The nanobody covered a mostly helical surface on a homeobox domain-containing protein from Fungi incertae sedis, where hydrophobic side chains lay between acidic residues and lysines.

Target sequence: RPKRKRITPDQLHILTELFQQTDTPNHDLREKIAKKLNMTNREVQVWFQNRRAKVNRLRLQQQQQQQ

Starting nanobody: QVQLAESGGGLVQPGGSLRLSCSASGGDFGKMLMGWYRQAPGKQRELVASIYSTTRPVTNYADSVKGRFTISRDNVEKRVYLEMNNLKPEDTAVYYCNALLGKNEYWGQGTQVTVSS

In silico complex, binder last:
Amino acid sequence: RPKRKRITPDQLHILTELFQQTDTPNHDLREKIAKKLNMTNREVQVWFQNRRAKVNRLRLQQQQQQQ
Amino acid sequence: QVQLAESGGGLVQPGGSLRLSCSASGGDFGKMLMGWYRQAPGKQRELVASIYSTTRPVTNYADSVKGRFTISRDNVEKRVYLEMNNLKPEDTAVYYCNALLGKNEYWGQGTQVTVSS
Repeated sequence: RPKRKRITPDQLHILTELFQQTDTPNHDLREKIAKKLNMTNREVQVWFQNRRAKVNRLRLQQQQQQQ
Repeated sequence: QVQLAESGGGLVQPGGSLRLSCSASGGDFGKMLMGWYRQAPGKQRELVASIYSTTRPVTNYADSVKGRFTISRDNVEKRVYLEMNNLKPEDTAVYYCNALLGKNEYWGQGTQVTVSS
């Protein structure tokens, strides 16, 4: 039975820096990222999806505060 | 444009050591996710080690090389190294330097490492 894998602080740091460079990596780029970070493509995909959602939520909150 | 150049390959006996070097130019070295891949004849190219170019480098290794290989970097000279110790015939391959920057992947031309008695 596969164990649930948690993103380490080092992996999180790298992913956050990569997100600043590109926020929607295609399948091929995700595979290359995943290999270097010892993650699966799916784990990278989900992380980027969640990060984009977080950034969008923060942007909408800022817009409402300025109204 | 990023350009990568490897050096340091050669012929070595089993149990020996080699140090590979990769120079990087034409990009923001600090933002590169870099690594070494290798490809033996008739096999798929595989990741050997990776390093993220930040103020605190983060490294990752293939299981087959853990404890024998060390990846490192020099931010001033914009170089990445692979120190290979206790080399085995199975390590015989062409070794490629690799970098991700933004959406792009870059490769060096490769350097041959041969481990033979």

Residues are numbered sequentially along each chain, not by an antibody scheme. All structures and binding outcomes here were predicted, and none was measured. Each step was compared with the parent sequence, the best design up to that point.

## Step 1: S50T + N98H

Introducing S50T + N98H gave a decline in predicted binding. In the parent, Ser50 in CDR2 hydrogen-bonded to the backbone of the target's Lys36, and Asn98 in CDR3 hydrogen-bonded to the same residue. The variant could not be placed reliably. Either larger side chain may have crowded the lysine, and neither was kept.

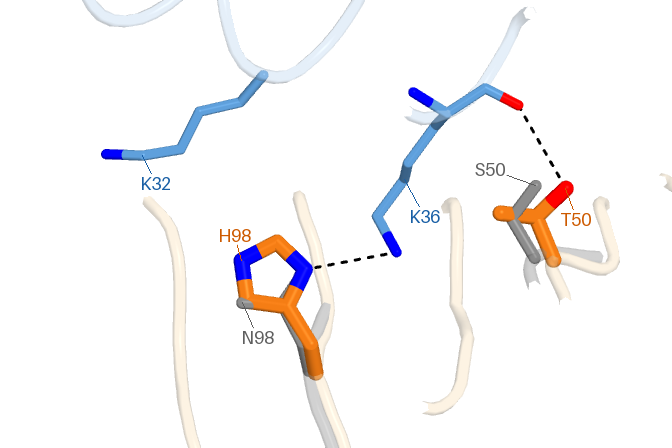
S50T + N98H with target Lys32 and Lys36; close-ups show old side chains in gray, new ones in orange and target residues in blue. Each close-up shows one of several predicted models, with close polar atoms joined by dashes; a bond that most other predictions lack is treated as absent in the text.

## Step 2: G35I + G102S

G35I + G102S, in CDR1 and CDR3, greatly weakened predicted binding. Gly35 had grazed the target's Lys36, while the backbone of Gly102 hydrogen-bonded to the target's Gln21. No dependable complex emerged. Glycine fits spaces and backbone shapes that other residues cannot, which might have mattered at either site. Both glycines stayed.

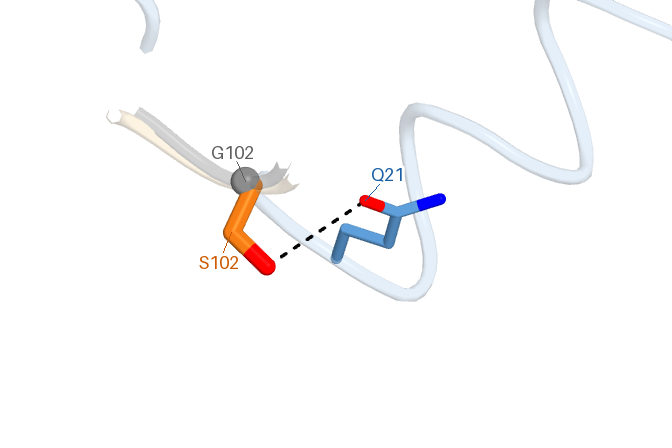
G102S with target Gln21.

## Step 3: T54L

Taken on its own, T54L appeared binding-neutral in the prediction. Thr54 in CDR2 only brushed the target's His13, and leucine made no lasting contact. The added hydrophobic bulk apparently found nothing to pack against, and was not adopted.

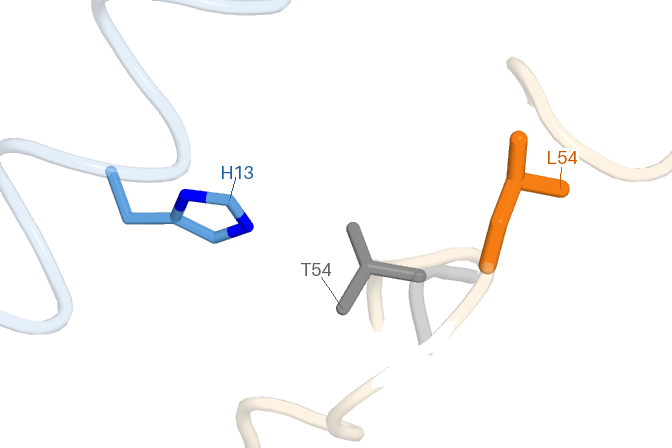
T54L with target His13.

## Step 4: L33F

Introducing L33F brought an improvement in predicted binding. Leu33 in CDR1 had packed against the target's Lys36, whereas phenylalanine also reached Ile14, Leu18 and Leu37. The binder's Leu100 gained contact with Lys36 too. The broad ring probably filled this hydrophobic patch more completely, and the variant became the parent sequence.

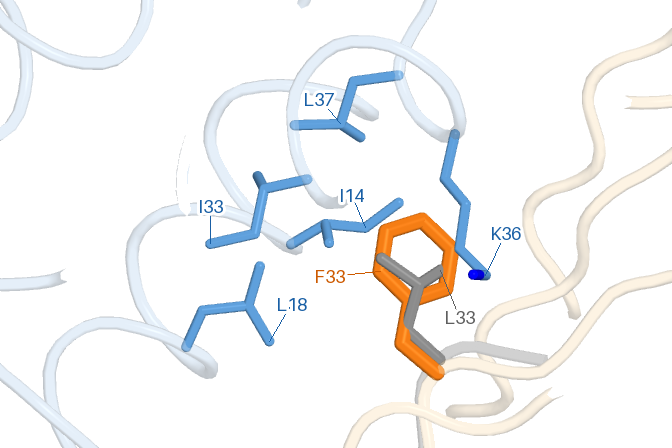
L33F with target Ile14, Leu18, Ile33, Lys36 and Leu37.

## Step 5: L100F + L101V

The CDR3 pair L100F + L101V sharply weakened modelled binding and was discarded. Leu100 had nestled among the target's Leu29, Lys32, Ile33 and Lys36, while Leu101 skimmed Gln21. The variant's position was uncertain. A ring may have been too large at position 100, although the valine could also have contributed.

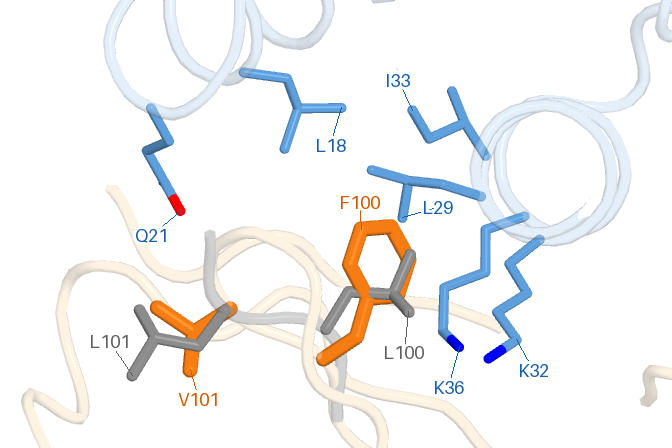
L100F + L101V with target Leu18, Gln21, Leu29, Lys32, Ile33 and Lys36.

## Step 6: G35D

By itself, G35D appeared to strongly disfavor binding, and the prediction gave no reliable arrangement. An acid near the target's Lys36 might seem complementary, but CDR1 Gly35 had hardly touched it. Together with the isoleucine in step 2, this suggested little room for a side chain. Glycine was retained.

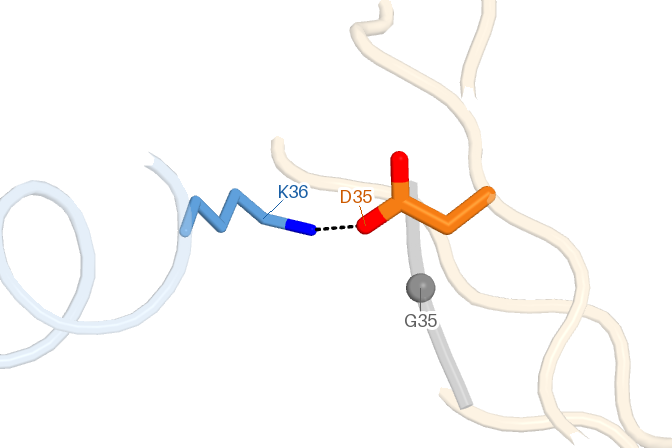
G35D with target Lys36.

## Step 7: R56G

Introducing R56G produced no real shift in predicted binding. Arg56 in CDR2 had formed a salt bridge with the target's Asp10, and glycine made no stable contact. The bridge apparently added little, as can happen when water competes for charged groups. The parent was unchanged.

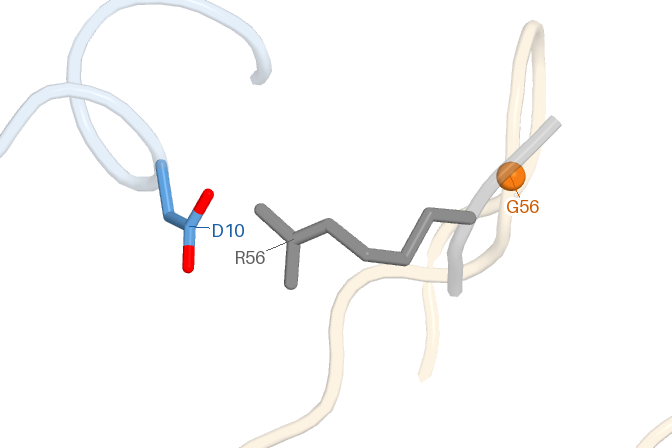
R56G with target Asp10.

## Step 8: E105Q

The CDR3 mutation E105Q greatly weakened predicted binding and was dropped. Glu105 had packed against the target's Lys32 and formed a salt bridge with it. With glutamine, the binder had no well-defined placement. Because glutamine keeps roughly the same shape, the missing negative charge was the likely cause.

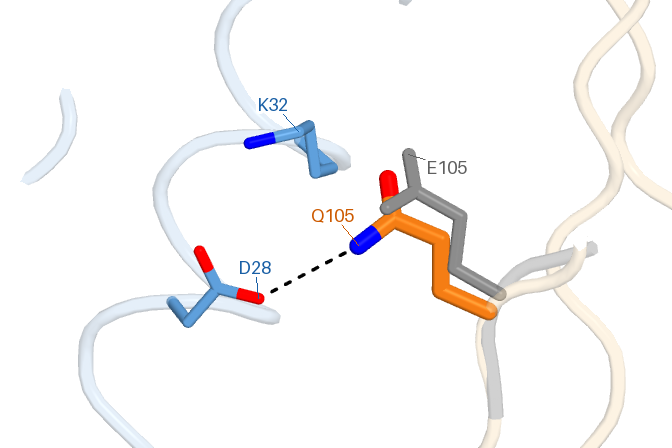
E105Q with target Asp28 and Lys32.

## Step 9: K31R

In isolation, K31R appeared neutral for modelled binding. This CDR1 position hydrogen-bonded to the target's Gln21 through its backbone, so the bond survived the exchange. Arginine added packing on Gln21 without evident benefit, and lysine stayed.

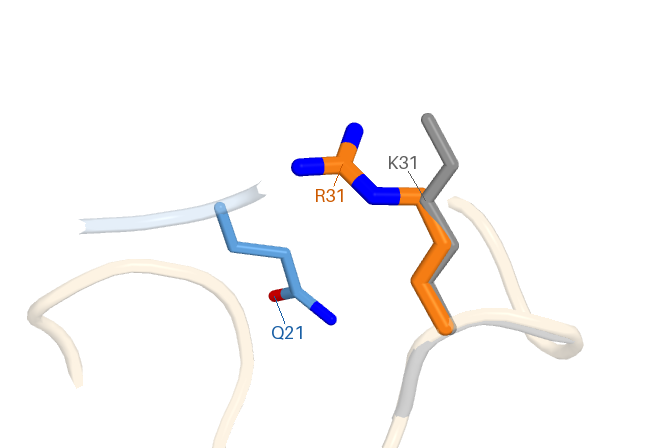
K31R with target Gln21.

## Step 10: Y52K

Introducing Y52K led to a decline in predicted binding. Tyr52 in CDR2 had rested on the target's Ile14 and Glu17. Lysine touched Ile14 and Leu18 and formed a salt bridge with Glu17, but the binder's Leu100 lost contact with Lys36. The new charge pair seemingly could not replace the ring's packing, so tyrosine remained.

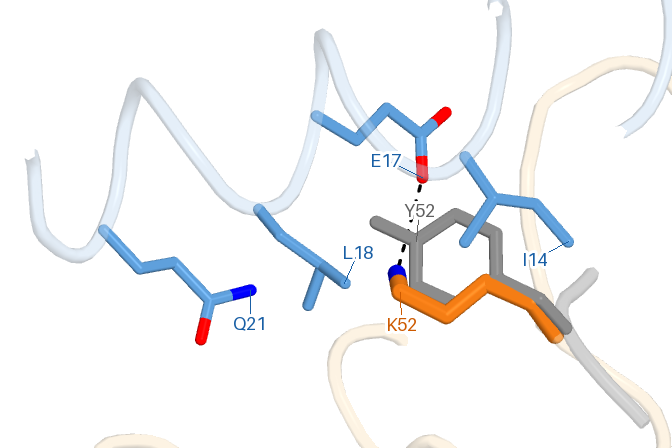
Y52K with target Ile14, Glu17, Leu18 and Gln21.

## Step 11: R56H + L101V

R56H + L101V, in CDR2 and CDR3, weakened computed binding and was set aside. Histidine lost the bridge to the target's Asp10, valine grazed Gln21 as leucine had, and the binder's Leu100 slipped off Lys36. Since step 7 had removed the bridge harmlessly, a disturbance of CDR3 was plausible, though neither mutation was isolated.

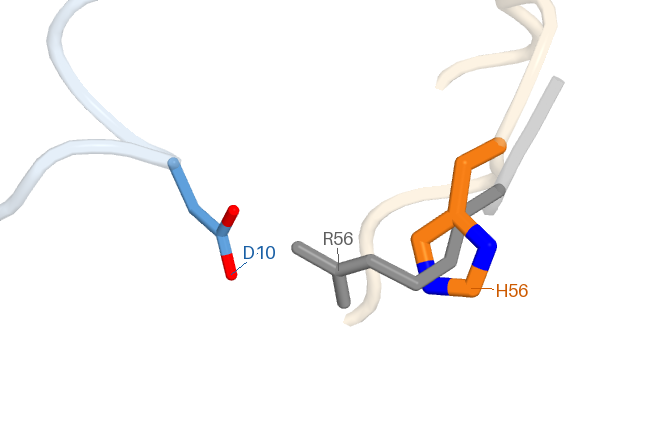
R56H with target Asp10.

## Step 12: V58D

Taken alone, V58D appeared to disfavor binding in the model. Like Val58 in CDR2, aspartate packed against the target's Asp10 and Ile14, but it brought two negative charges together. The binder's Arg56 lost its bridge to Asp10, while Asn60 gained contact with the target's Leu37. Repulsion probably explained the decline, and valine was kept.

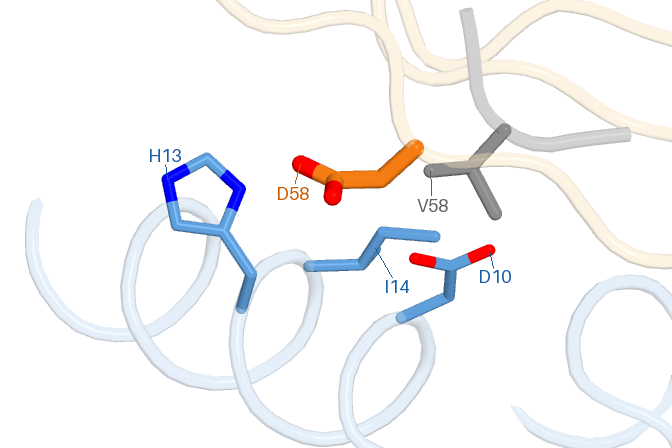
V58D with target Asp10, His13 and Ile14.

## Step 13: Y52W + E105H

Introducing Y52W + E105H caused a steep decline in predicted binding, with no trustworthy complex. The pair enlarged the ring lying on the target's Ile14 and Glu17 and removed the acid paired with Lys32. Given step 8, the lost charge might have sufficed, leaving tryptophan's effect unknown. Neither mutation was retained.

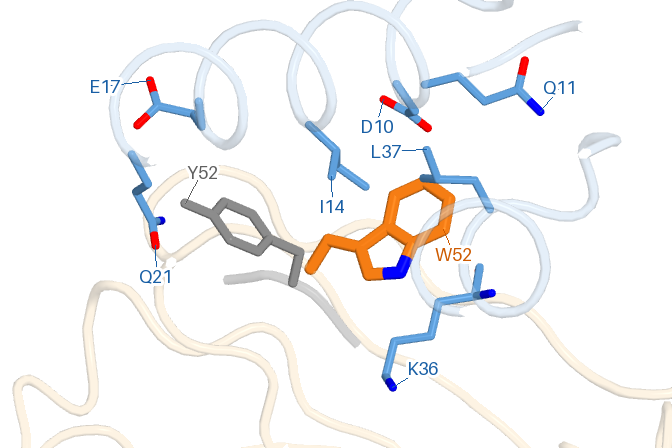
Y52W, with the variant laid onto the earlier design's pose, beside target Asp10, Gln11, Ile14, Glu17, Gln21, Lys36 and Leu37.

## Step 14: F33L + T54K

F33L + T54K, in CDR1 and CDR2, weakened predicted binding and was not carried forward. Leucine still touched the target's Ile14 and Lys36 but no longer Leu18 or Leu37, and the binder's Leu100 left Lys36. Lys54 formed a salt bridge with the target's Glu17, where threonine had made no steady contact. Undoing step 4 probably outweighed any gain from that bridge.

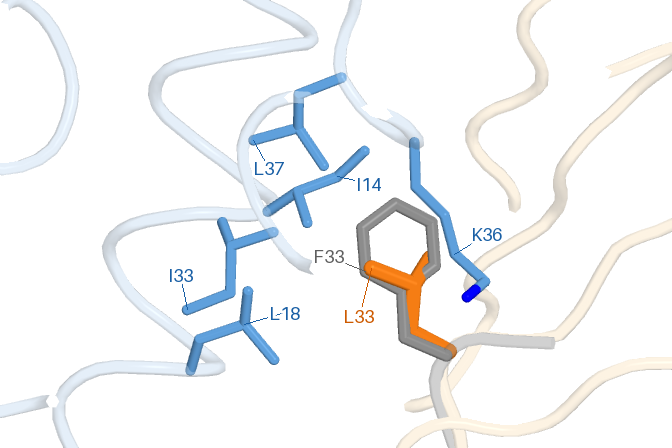
F33L with target Ile14, Leu18, Ile33, Lys36 and Leu37.

## Step 15: M34Q + E105W

Taken together, M34Q + E105W appeared to strongly disfavor binding, and the prediction could not position the binder with confidence. Met34 in CDR1 had only marginal contact with the target's Lys36. Tryptophan removed the charge facing Lys32, a likely cost, although the polar glutamine might also have unsettled the nanobody's core. The parent stood.

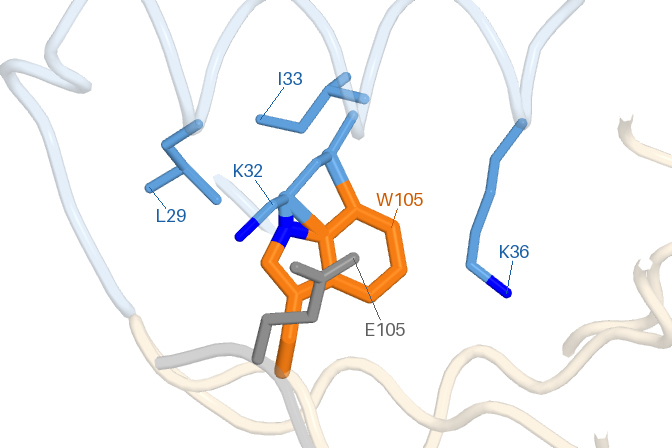
E105W with target Leu29, Lys32, Ile33 and Lys36.

## Step 16: G30R + N98Q

Introducing G30R + N98Q yielded an improvement in predicted binding. Position 30 in CDR1 made no steady contact before or after, and Gln98 preserved the hydrogen bond to the target's Lys36. The backbone of the binder's Met34 gained a bond to Lys36, while its Tyr37 lost one and its Lys103 left the target's Thr22. These exchanges did not clearly explain the gain or assign it to either mutation. Both entered the parent sequence.

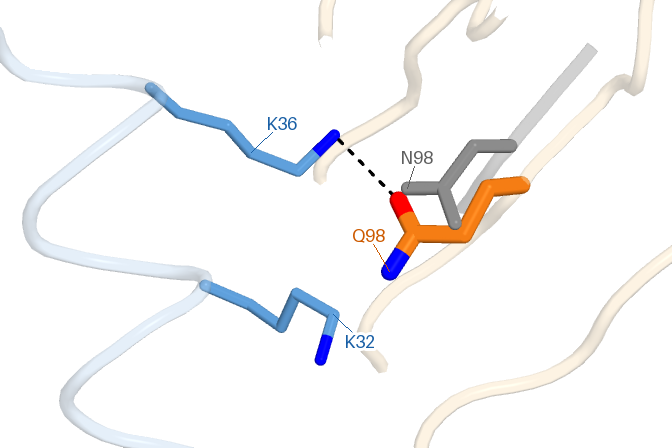
N98Q with target Lys32 and Lys36.

## Step 17: S50G + R56K

The CDR2 pair S50G + R56K greatly weakened modelled binding and left the complex ill-defined. Glycine removed the hydroxyl that bonded to the backbone of the target's Lys36, while lysine kept the positive charge near Asp10. Because Arg56 had earlier seemed dispensable, losing serine was the likelier cause. Neither change was kept.

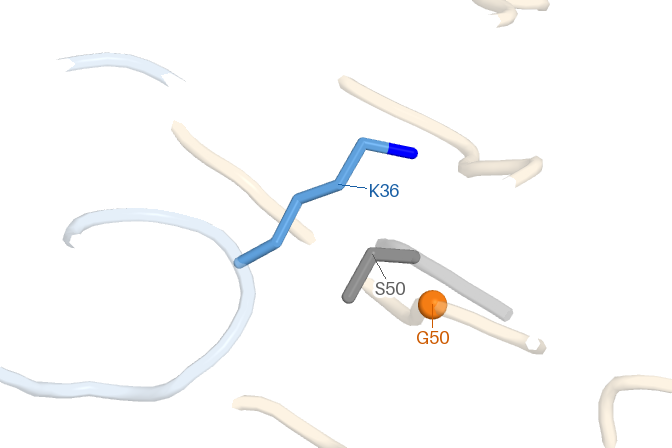
S50G with target Lys36.

## Step 18: T54K + Q98E

As a pair, T54K + Q98E appeared to favor binding in the prediction. Thr54 had brushed the target's His13, whereas lysine formed a salt bridge with Glu17. Glu98 turned a hydrogen bond with the target's Lys36 into a salt bridge, and the binder's Lys31 gained packing on Gln21. Both new charges complemented the target, though their contributions could not be separated. Both were kept.

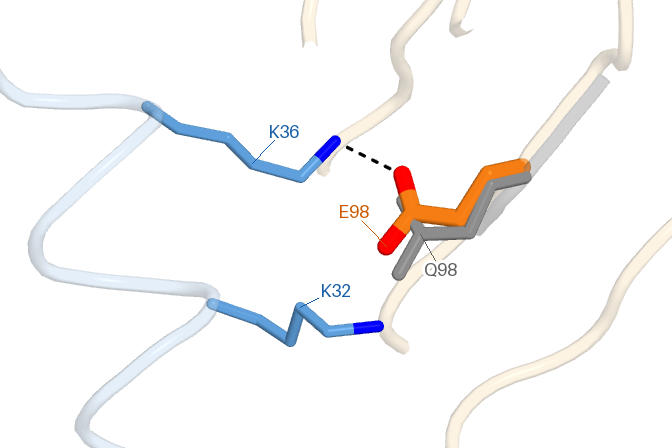
Q98E with target Lys32 and Lys36.

## The resulting design

The best design carried G30R + L33F + T54K + N98E relative to the start. Its predicted binding was far better, and its interface was modelled with confidence.

Final nanobody: QVQLAESGGGLVQPGGSLRLSCSASGGDFRKMFMGWYRQAPGKQRELVASIYSKTRPVTNYADSVKGRFTISRDNVEKRVYLEMNNLKPEDTAVYYCEALLGKNEYWGQGTQVTVSS

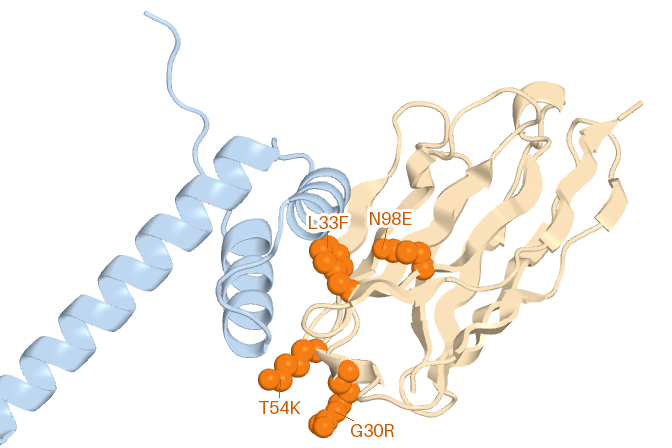
The final complex, with the target in pale blue, the binder in pale orange and side chains that differ from the start as orange spheres.

## What the target wants

The predictions favored a binder that surrounded the target's Lys36. Binder Phe33, Leu47 and Leu100 packed against it, Ser50 and Asn60 bonded to its backbone, and Glu98 met its charge. The nearby hydrophobic surface suited an aromatic ring at binder position 33, covering Ile14, Leu18 and Leu37, with Tyr52 and Val58 on Ile14 and Leu100 on Leu29 and Ile33.

Among the charges, an acid at binder position 105, facing the target's Lys32, had the clearest support. Glu98 and Lys54, the latter facing Glu17, were favored as a pair, while Arg56 seemed optional. The backbones of binder residues 31 and 102 held the target's Gln21.

The predictions argued against removing the charge at binder position 105, adding a side chain at 35, placing an acid at 58 beside the target's Asp10, or trading the ring at 52 for lysine. Changes to Ser50, Leu100 and Gly102 also fared poorly, but were tested only alongside other mutations.